# Reading the substitutions in a minibinder against a SHOCT domain-containing protein

The target is a SHOCT domain-containing protein from Comamonadaceae, possibly just one domain of it: MEEEIQEILATYRSSVHDDKIFFHPHIPPKKLANAISEFGGNDGADDVLALIDNTVFGNAKDGLLLTRSALHVHNIMETPFHVLLSDVKDVQFQEGRLESLMTINGTYVFRSNVPKKSNAALFAEMLTAIVDTVKRHAPNASPAQRAKESLRELKELFDEGLLTESEYTQKRQVLVAQI

The starting binder is a helical design of 69 residues: MDPSDATVDAFIAEYDEGVRTVDPRDDEARALIRRAIEVIRNRFENATDAGSERVLRYTEQLSAMLDRL

Modelled complex:
């Protein structure tokens, strides 16, 4: 799996020439530190495979981080969010006049407006290939690892108001028992 | 969706910091800032909530600053 992902990254690294899109190991350290601090969540700089800097000023406080485990997104004026790669079913890209939209699972949107549109489209194509690779090699992750992943998602649903406190507590107990 | 005060504060702080790092006579940097202002205005053009009004007012201040340079 990891070798196949690295081949995909190498292919698109050679095709994507944009001063706002960076691939490991050539991610400017200051941009990487800023992105991780602003929207990296529980992932660290060593987990990052690619970065889209979607800022006018080049500080990378808005954009997209592709890590080994997740897509992390921070759109201007929005709360940061992430989607685990194992949970990504679909990546769609729609060019727009001012912003292009990279839509994950029909609901999670990255609003691209600083990189060239053609390069953002290539990046979305790369993400689709990576997601397909992850799905083909979806191992029987250990019960504890699957439970930990499910706990993160459950907390997110609760914080979004999609679950009652009772539902959250009950489902959390089930998942914790599986660690 | 109404931007919270915290979200607006973060946006203003980011842009105040960013503007300090850019040469005000750099035509490319000025064009990028004007494009960002256009993106934001387009997203909030019909919004009437206080957070959106704060954001739009700030973009007017940025635009005026660029016009004076």
């Amino acid at each position: 799996m990891e070798e196949e992902i690295q081949e995909i990254l190498a292919t698109y690294r050679s095709s994507v020439h944009d001063d706002k899109i960076f691939f490991h190991p050539h991610i400017p350290p200051k941009k990487l530190a800023n992105a991780i601090s602003e929207f990296g969540g529980n992932d660290g700089a060593d987990d990052v495979l690619a970065l889209i800097d979607n800022t006018v000023f080049g500080n990378a406080k808005d954009g997209l981080l592709l890590t080994r485990s997740a897509l992390h997104v921070h759109n201007i004026m929005e709360t940061p969010f992430h989607v685990l790669l194992s949970d990504v079913k679909d990546v769609q890209f729609q060019e727009g006049r001012l912003e292009s939209l990279m839509t994950i699972n029909g609901t999670y949107v990255f609003r691209s407006n600083v990189p060239k549109k053609s390069n953002a489209a290539l990046f979305a194509e790369m993400l689709t290939a990576i997601v397909d690779t992850v799905k083909r090699h979806a191992p029987n992750a250990s019960p504890a690892q699957r439970a930990k992943e499910s706990l993160r998602e459950l907390k997110e649903l609760f914080d979004e108001g999609l679950l009652t406190e009772s539902e959250y507590t009950q489902k959390r107990q089930v998942l914790v028992a599986q660690i | 969706m109404d931007p919270s005060d915290a979200t607006v504060d973060a946006f203003i702080a980011e842009y105040d910091e960013g503007v300090r790092t850019v040469d005000p006579r750099d035509d490319e940097a000025r064009a990028l800032i004007r494009r960002a202002i256009e993106v934001i205005r387009n997203r909030f053009e019909n919004a009437t909530d206080a957070g959106s009004e704060r954001v739009l007012r700030y973009t007017e201040q940025l635009s005026a600053m660029l016009d004076r340079l």

The site is built mostly from target loops. V56 and F57 form one hydrophobic patch, near N59, K61 and D62, while I76 and M77 form another beside E78. A more mixed surface includes L98, E99, N113, V114 and the strand residue R111. The binder meets these mainly with helices 1 and 2.

All structures here are predictions, and each effect is computed from the modelled interface rather than measured. Every step modifies the best design so far, called the reference, and is compared with it.

## Step 1: G18D

Binder G18, in helix 1, only grazes target F57. Putting aspartate there is predicted to be strongly deleterious.

D18 rests against target F57 and hydrogen bonds to target N59, but binder V22 loses F57, and binder R35 and E38 lose their polar links to the target. Making room for a side chain may disturb the fit elsewhere. The starting design remains the reference.

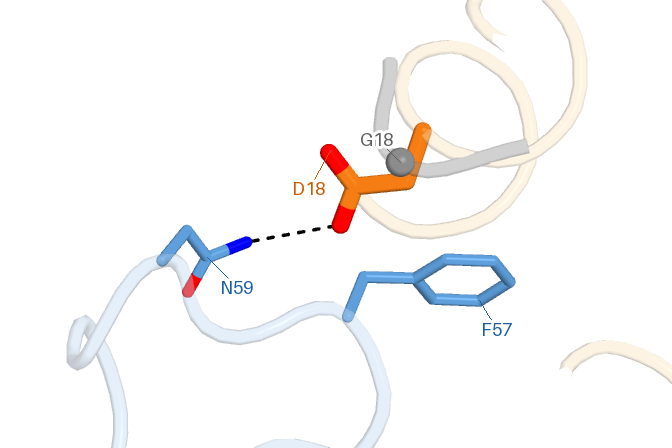
G18D beside target F57 and N59, with the old residue in gray, the new side chain in orange and target residues in blue. Here and below, any dashes link polar atoms that lie close in one sampled model; some don't hold up in repeat predictions, and the text doesn't count them.

## Step 2: R43M and V55T

In helix 2, binder R43 hydrogen bonds to the target's I76 backbone and pairs with its E78, while lying near its like-charged R111. Binder V55, in helix 3, touches target M77. Together the substitutions are predicted to be neutral, and neither is kept.

T55 makes no stable contact, but M43 meets target M77, as do binder P3 and I40. The added hydrophobic packing may offset the lost interactions.

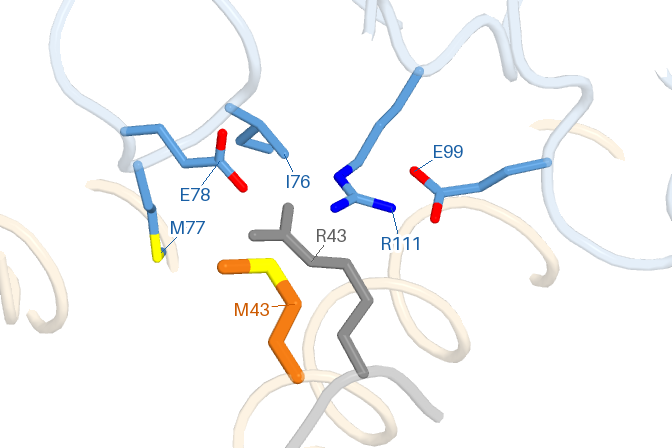
R43M among target I76, M77, E78, E99 and R111.

## Step 3: E38N and V39I

Both positions lie in helix 2. Binder E38 forms a salt bridge with target R97 and leans on target L98, while V39 contacts target L98, E99 and N113. The predicted effect is positive, so this pair enters the reference.

N38 only brushes target L98, and I39 sits against target N113. Binder R35 moves its hydrogen bond from the target's L98 backbone to that of V114, and binder P3 gains target M77. Isoleucine's extra carbon may seat the helix better, though the two substitutions are not tested separately.

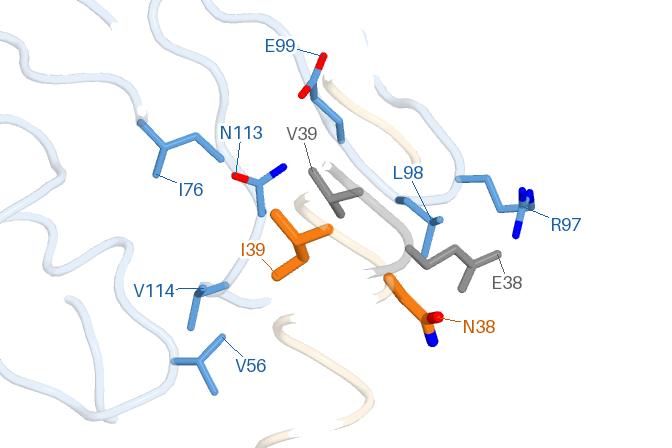
V39I and E38N with target V56, I76, R97, L98, E99, N113 and V114.

## Step 4: N42F and R43D

Binder N42, in helix 2, lies against target L98, and R43 contacts target I76, E78 and R111. This variant ranks far worse and is dropped.

D43 forms a salt bridge with target R111, but F42 finds no lasting partner and the binder shifts position. Aspartate may simply exchange one repulsion for another, since target E78 is also nearby.

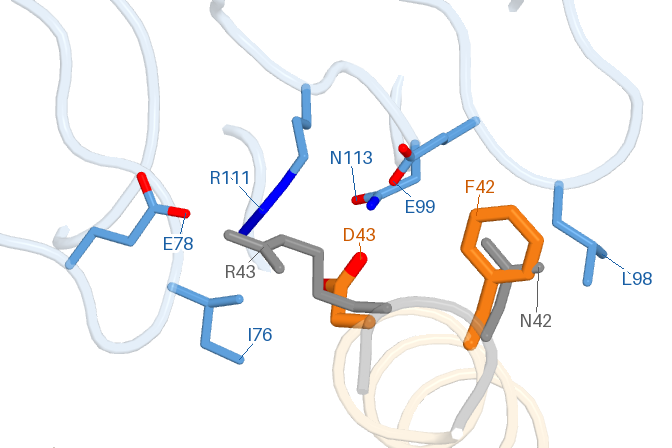
R43D and N42F near target I76, E78, L98, E99, R111 and N113.

## Step 5: I39K

Lysine replaces binder I39, which rests on target N113. The predicted effect is strongly negative, so isoleucine stays.

K39 touches target L98 and N113 and hydrogen bonds to the N113 backbone. Meanwhile, binder P3 and V8 lose target M77, and binder E14 loses target K61. One hydrogen bond probably cannot repay both the partial burial of a charge and the loosening of helix 1.

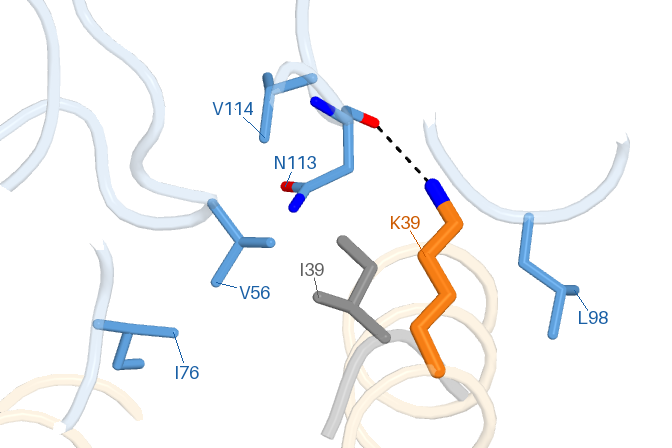
I39K with target V56, I76, L98, N113 and V114.

## Step 6: G18R and F44L

Binder G18 sits at the edge of target F57, and F44, in helix 2, covers target I76 and M77. The pair ranks far worse than the reference and is discarded.

The variant cannot be placed reliably on the target, so there are no new contacts to interpret. Crowding at position 18 would agree with step 1, but losing the aromatic ring at 44 could also matter.

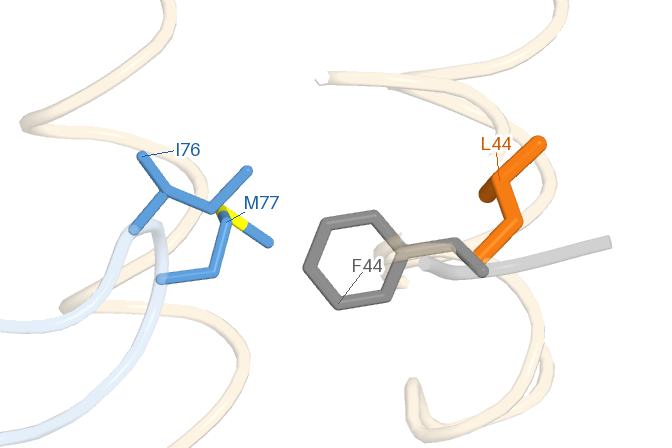
F44L by target I76 and M77, with the variant overlaid on the reference pose.

## Step 7: F11I and R35Q

In helix 1, binder F11 lies across target I76 and M77. In helix 2, R35 touches target V56 and V114 and hydrogen bonds to the latter's backbone. Changing both is predicted to be highly deleterious, and the reference stands.

I11 keeps the same partners, whereas Q35 retains only target V56. Binder T7 and V8 also lose target M77, and binder I33 loses target F57. The smaller side chains may support the surrounding packing less well.

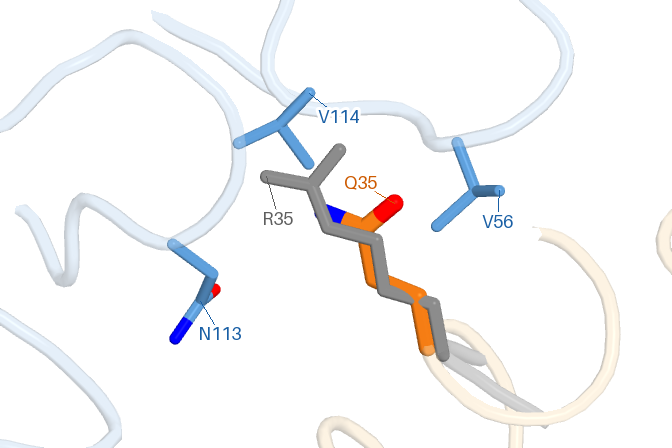
R35Q near target V56, N113 and V114.

## Step 8: I40F

Binder I40, in helix 2, makes only glancing contact with target I76. Phenylalanine here is predicted to be beneficial and is carried forward.

F40 is just as marginal against target I76. Binder V22 regains target F57, while binder R43 stops packing against target I76. These contacts do not clearly explain the gain, though the ring might improve the binder's internal packing.

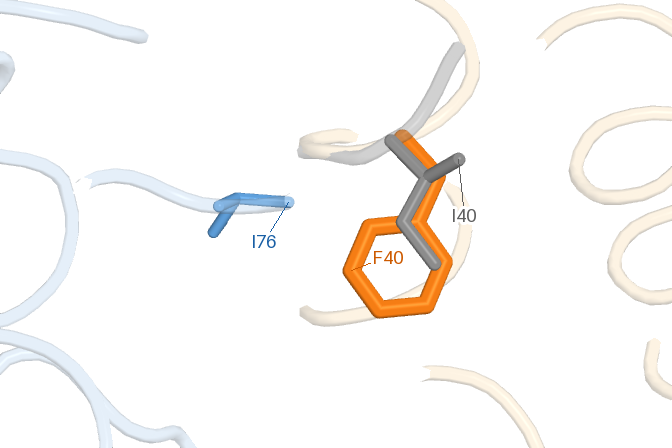
I40F next to target I76.

## Step 9: Y15R and R43K

Binder Y15, in helix 1, covers target V56 and F57, while R43 pairs with target E78 and lies along target R111. The predicted effect is large and negative, and both substitutions are rejected.

No dependable binding arrangement emerges. Placing a charge against the hydrophobic patch is one plausible cause, and losing arginine's flat guanidinium group at 43 is another.

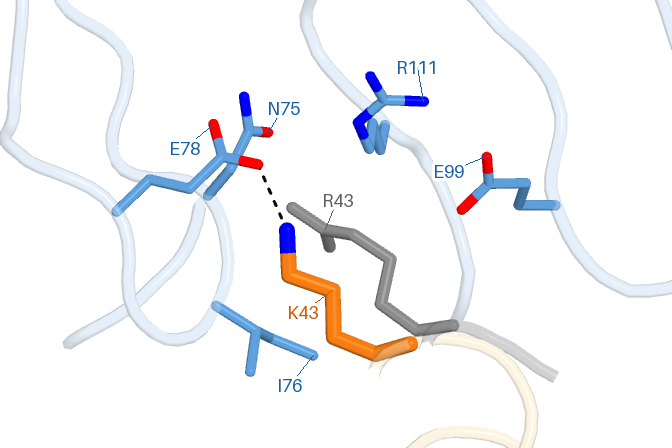
R43K with target N75, I76, E78, E99 and R111.

## Step 10: N38S and R43M

Binder N38 skims target L98, and R43 supplies the salt bridge to target E78. This combination ranks worse, leaving the reference unchanged.

S38 stays peripheral, and M43 touches target I76 with no salt bridge. Unlike in step 2, no extra packing on target M77 appears, which may be why methionine is less well tolerated here. Serine could contribute too.

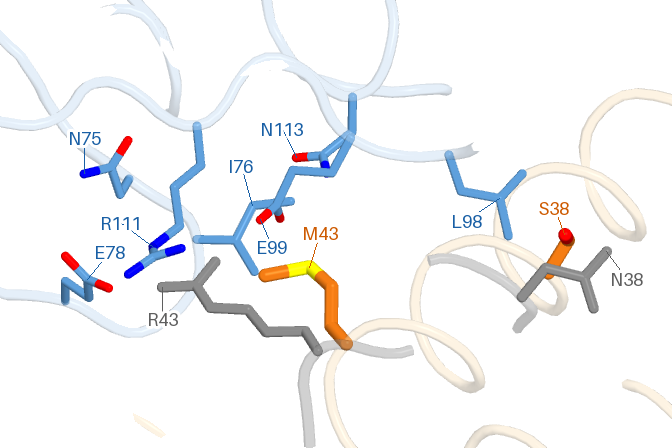
R43M and N38S with target N75, I76, E78, L98, E99, R111 and N113.

## Step 11: T7P and G51H

Target M77 is contacted by binder T7 in helix 1 and, faintly, by G51 in helix 3. The substitutions are predicted to be deleterious and are not retained.

H51 now reaches the methionine, but P7 hardly does, and binder P3 loses it. Proline lacks a backbone amide hydrogen and may distort the start of helix 1.

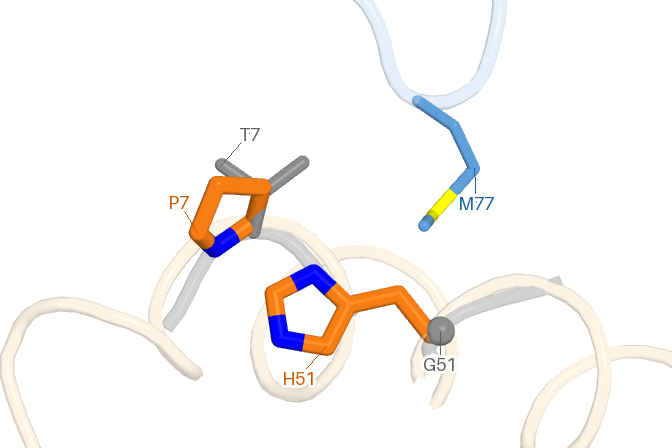
T7P and G51H around target M77.

## Step 12: A36V and N38E

In helix 2, binder A36 touches target V56, and N38 is just within reach of target L98. The variant ranks about level with the reference, which stays in place.

V36 adds contact with target F57, while binder E38 does not recover its original salt bridge. Since glutamate returns without a net penalty, the gain in step 3 may owe more to I39, although A36V could be masking a cost.

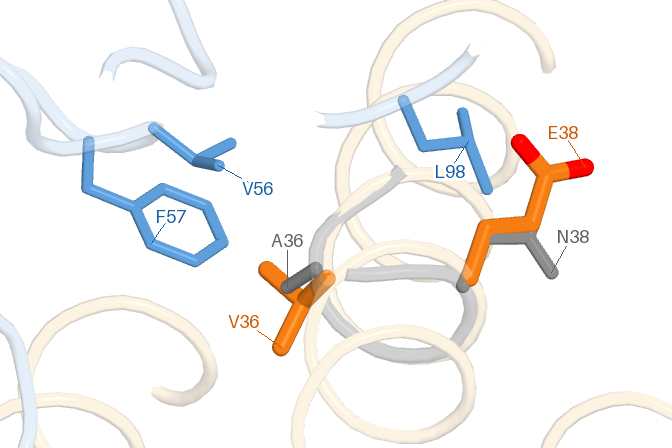
A36V and N38E near target V56, F57 and L98.

## Step 13: L32K and R35L

Binder L32, in helix 2, rests on target V56 and F57, and R35 touches target V114 and hydrogen bonds to its backbone. The variant ranks better and becomes the reference.

K32 keeps both hydrophobic partners, presumably through its aliphatic stem, and L35 packs against target V56 in place of V114. Binder Y15 gains a hydrogen bond to the target's V56 backbone, and binder N38 settles onto target L98. A closer fit around V56 seems to outweigh the lost arginine bond, with the credit belonging to the pair.

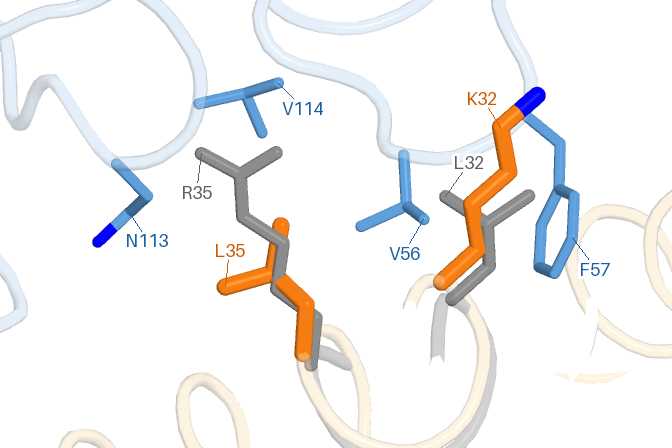
L32K and R35L with target V56, F57, N113 and V114.

## Step 14: E14R and A36H

In helix 1, binder E14 lies against target K61 and near the like-charged target D62. Binder A36 touches target V56. These changes are predicted to be strongly deleterious and are set aside.

R14 forms salt bridges with the target's E38 and D62, and H36 contacts target F57 instead of V56. However, binder P3 and V8 lose target M77, and binder F11 loses target I76. Better charge pairing apparently fails to compensate for disrupted hydrophobic packing.

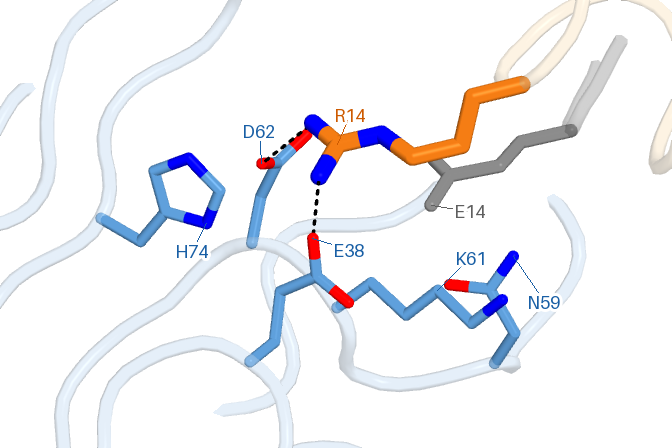
E14R among target E38, N59, K61, D62 and H74.

## Step 15: I33E and I39V

Binder I33, in helix 2, lightly touches target F57, and I39 sits on target N113. The result ranks far worse, so both isoleucines remain.

The prediction gives no trustworthy placement for this binder. Valine at 39 is compatible with a pose in the starting design, which casts suspicion on a charge at 33, but that substitution is never isolated.

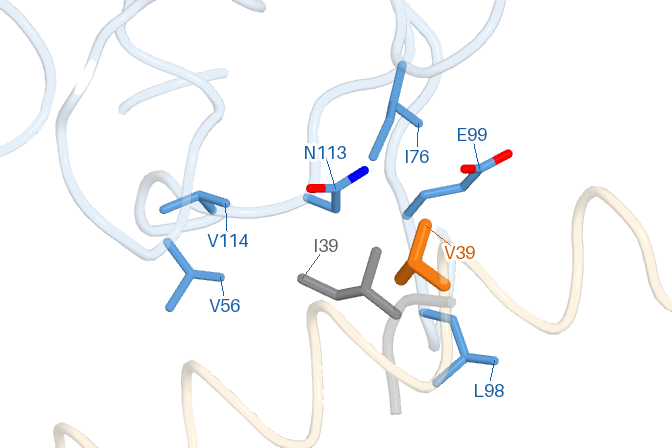
I39V with target V56, I76, L98, E99, N113 and V114.

## Step 16: Y15N and N42W

Binder Y15 contacts target V56 and F57 and hydrogen bonds to the V56 backbone, while N42 touches target L98. The predicted effect is neutral, and the pair is not adopted.

N15 barely reaches target F57, and binder V22 and K32 lose that ring, but W42 spreads over target L98 and E99. A gain on one side of the site may balance a loss on the other.

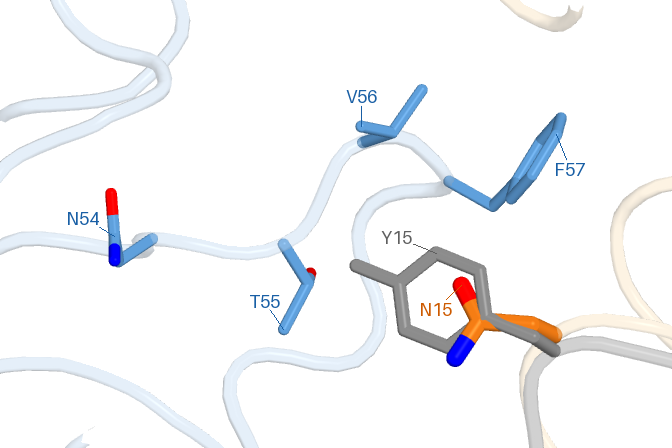
Y15N beside target N54, T55, V56 and F57.

## Step 17: G18L and N38F

Binder G18 has only slight contact with target F57, and N38 rests on target L98. Enlarging both has a strongly negative predicted effect, and neither change is kept.

L18 packs against target F57, yet F38 scarcely meets target L98. Binder V8 and E14 lose target M77 and K61, respectively. Acidic, basic and hydrophobic residues at 18 have all appeared in much poorer variants, suggesting a lack of space, though only aspartate is tested alone.

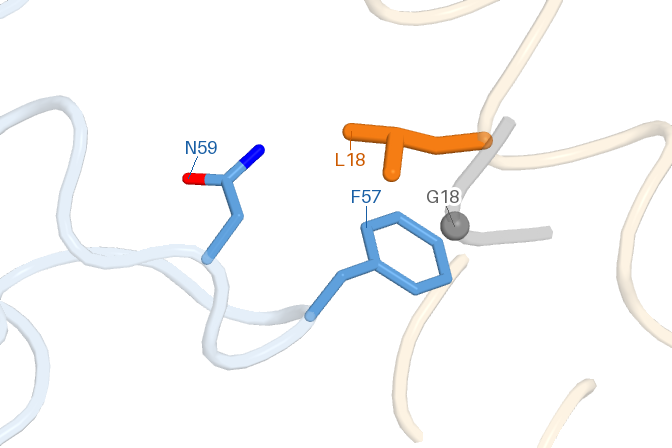
G18L next to target F57 and N59.

## Step 18: K32M and I39Y

Binder K32 lies over target V56 and F57, and I39 contacts target N113. The pair is predicted to be deleterious, so the reference holds.

M32 keeps the same partners. Y39 reaches target I76, E99 and N113 and hydrogen bonds to E99, and binder E17 gains a salt bridge with target K61. Yet binder Y15 and L35 both lose target V56, suggesting that the bulkier residue at 39 levers the binder off that patch.

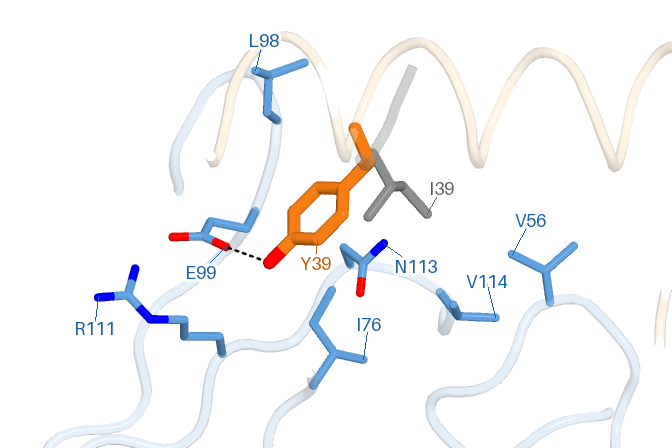
I39Y with target V56, I76, L98, E99, R111, N113 and V114.

## The resulting design and what this target wants

The best design is the reference from step 13, carrying L32K, R35L, E38N, V39I and I40F: MDPSDATVDAFIAEYDEGVRTVDPRDDEARAKIRLAINIFRNRFENATDAGSERVLRYTEQLSAMLDRL

It ranks far better than the start, and its interface is predicted with confidence.

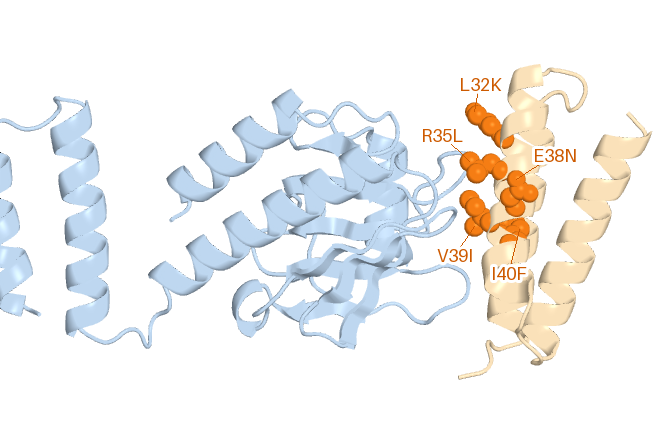
The whole final complex, with the target in pale blue, the binder in pale orange and side chains that differ from the start as orange spheres.

The predictions favor covering both hydrophobic patches at once. Binder F11 and F44 lie over target I76 and M77, with binder P3, T7, V8 and V55 also around the methionine. Binder Y15, V19, V22, K32, L35 and A36 enclose target V56 and F57, which suit aromatic or aliphatic surfaces, including a lysine stem. Y15 adds a backbone hydrogen bond, although its loss is tolerated alongside N42W.

On the mixed surface, the predictions favor isoleucine at binder position 39, against target N113, over lysine or tyrosine. Arginine at 43, paired with target E78, is the best-supported choice, as methionine breaks even in only one pairing. Phenylalanine is preferred to isoleucine at 40 despite little direct contact, and asparagines at 38 and 42 suffice beside target L98.

The models argue against replacing binder G18 and, less directly, against proline at 7, a charge at 15 or 33, and smaller residues at 11 or 44. Above all, they disfavor gaining a hydrogen bond or salt bridge at the expense of packing around target V56, F57, I76 and M77.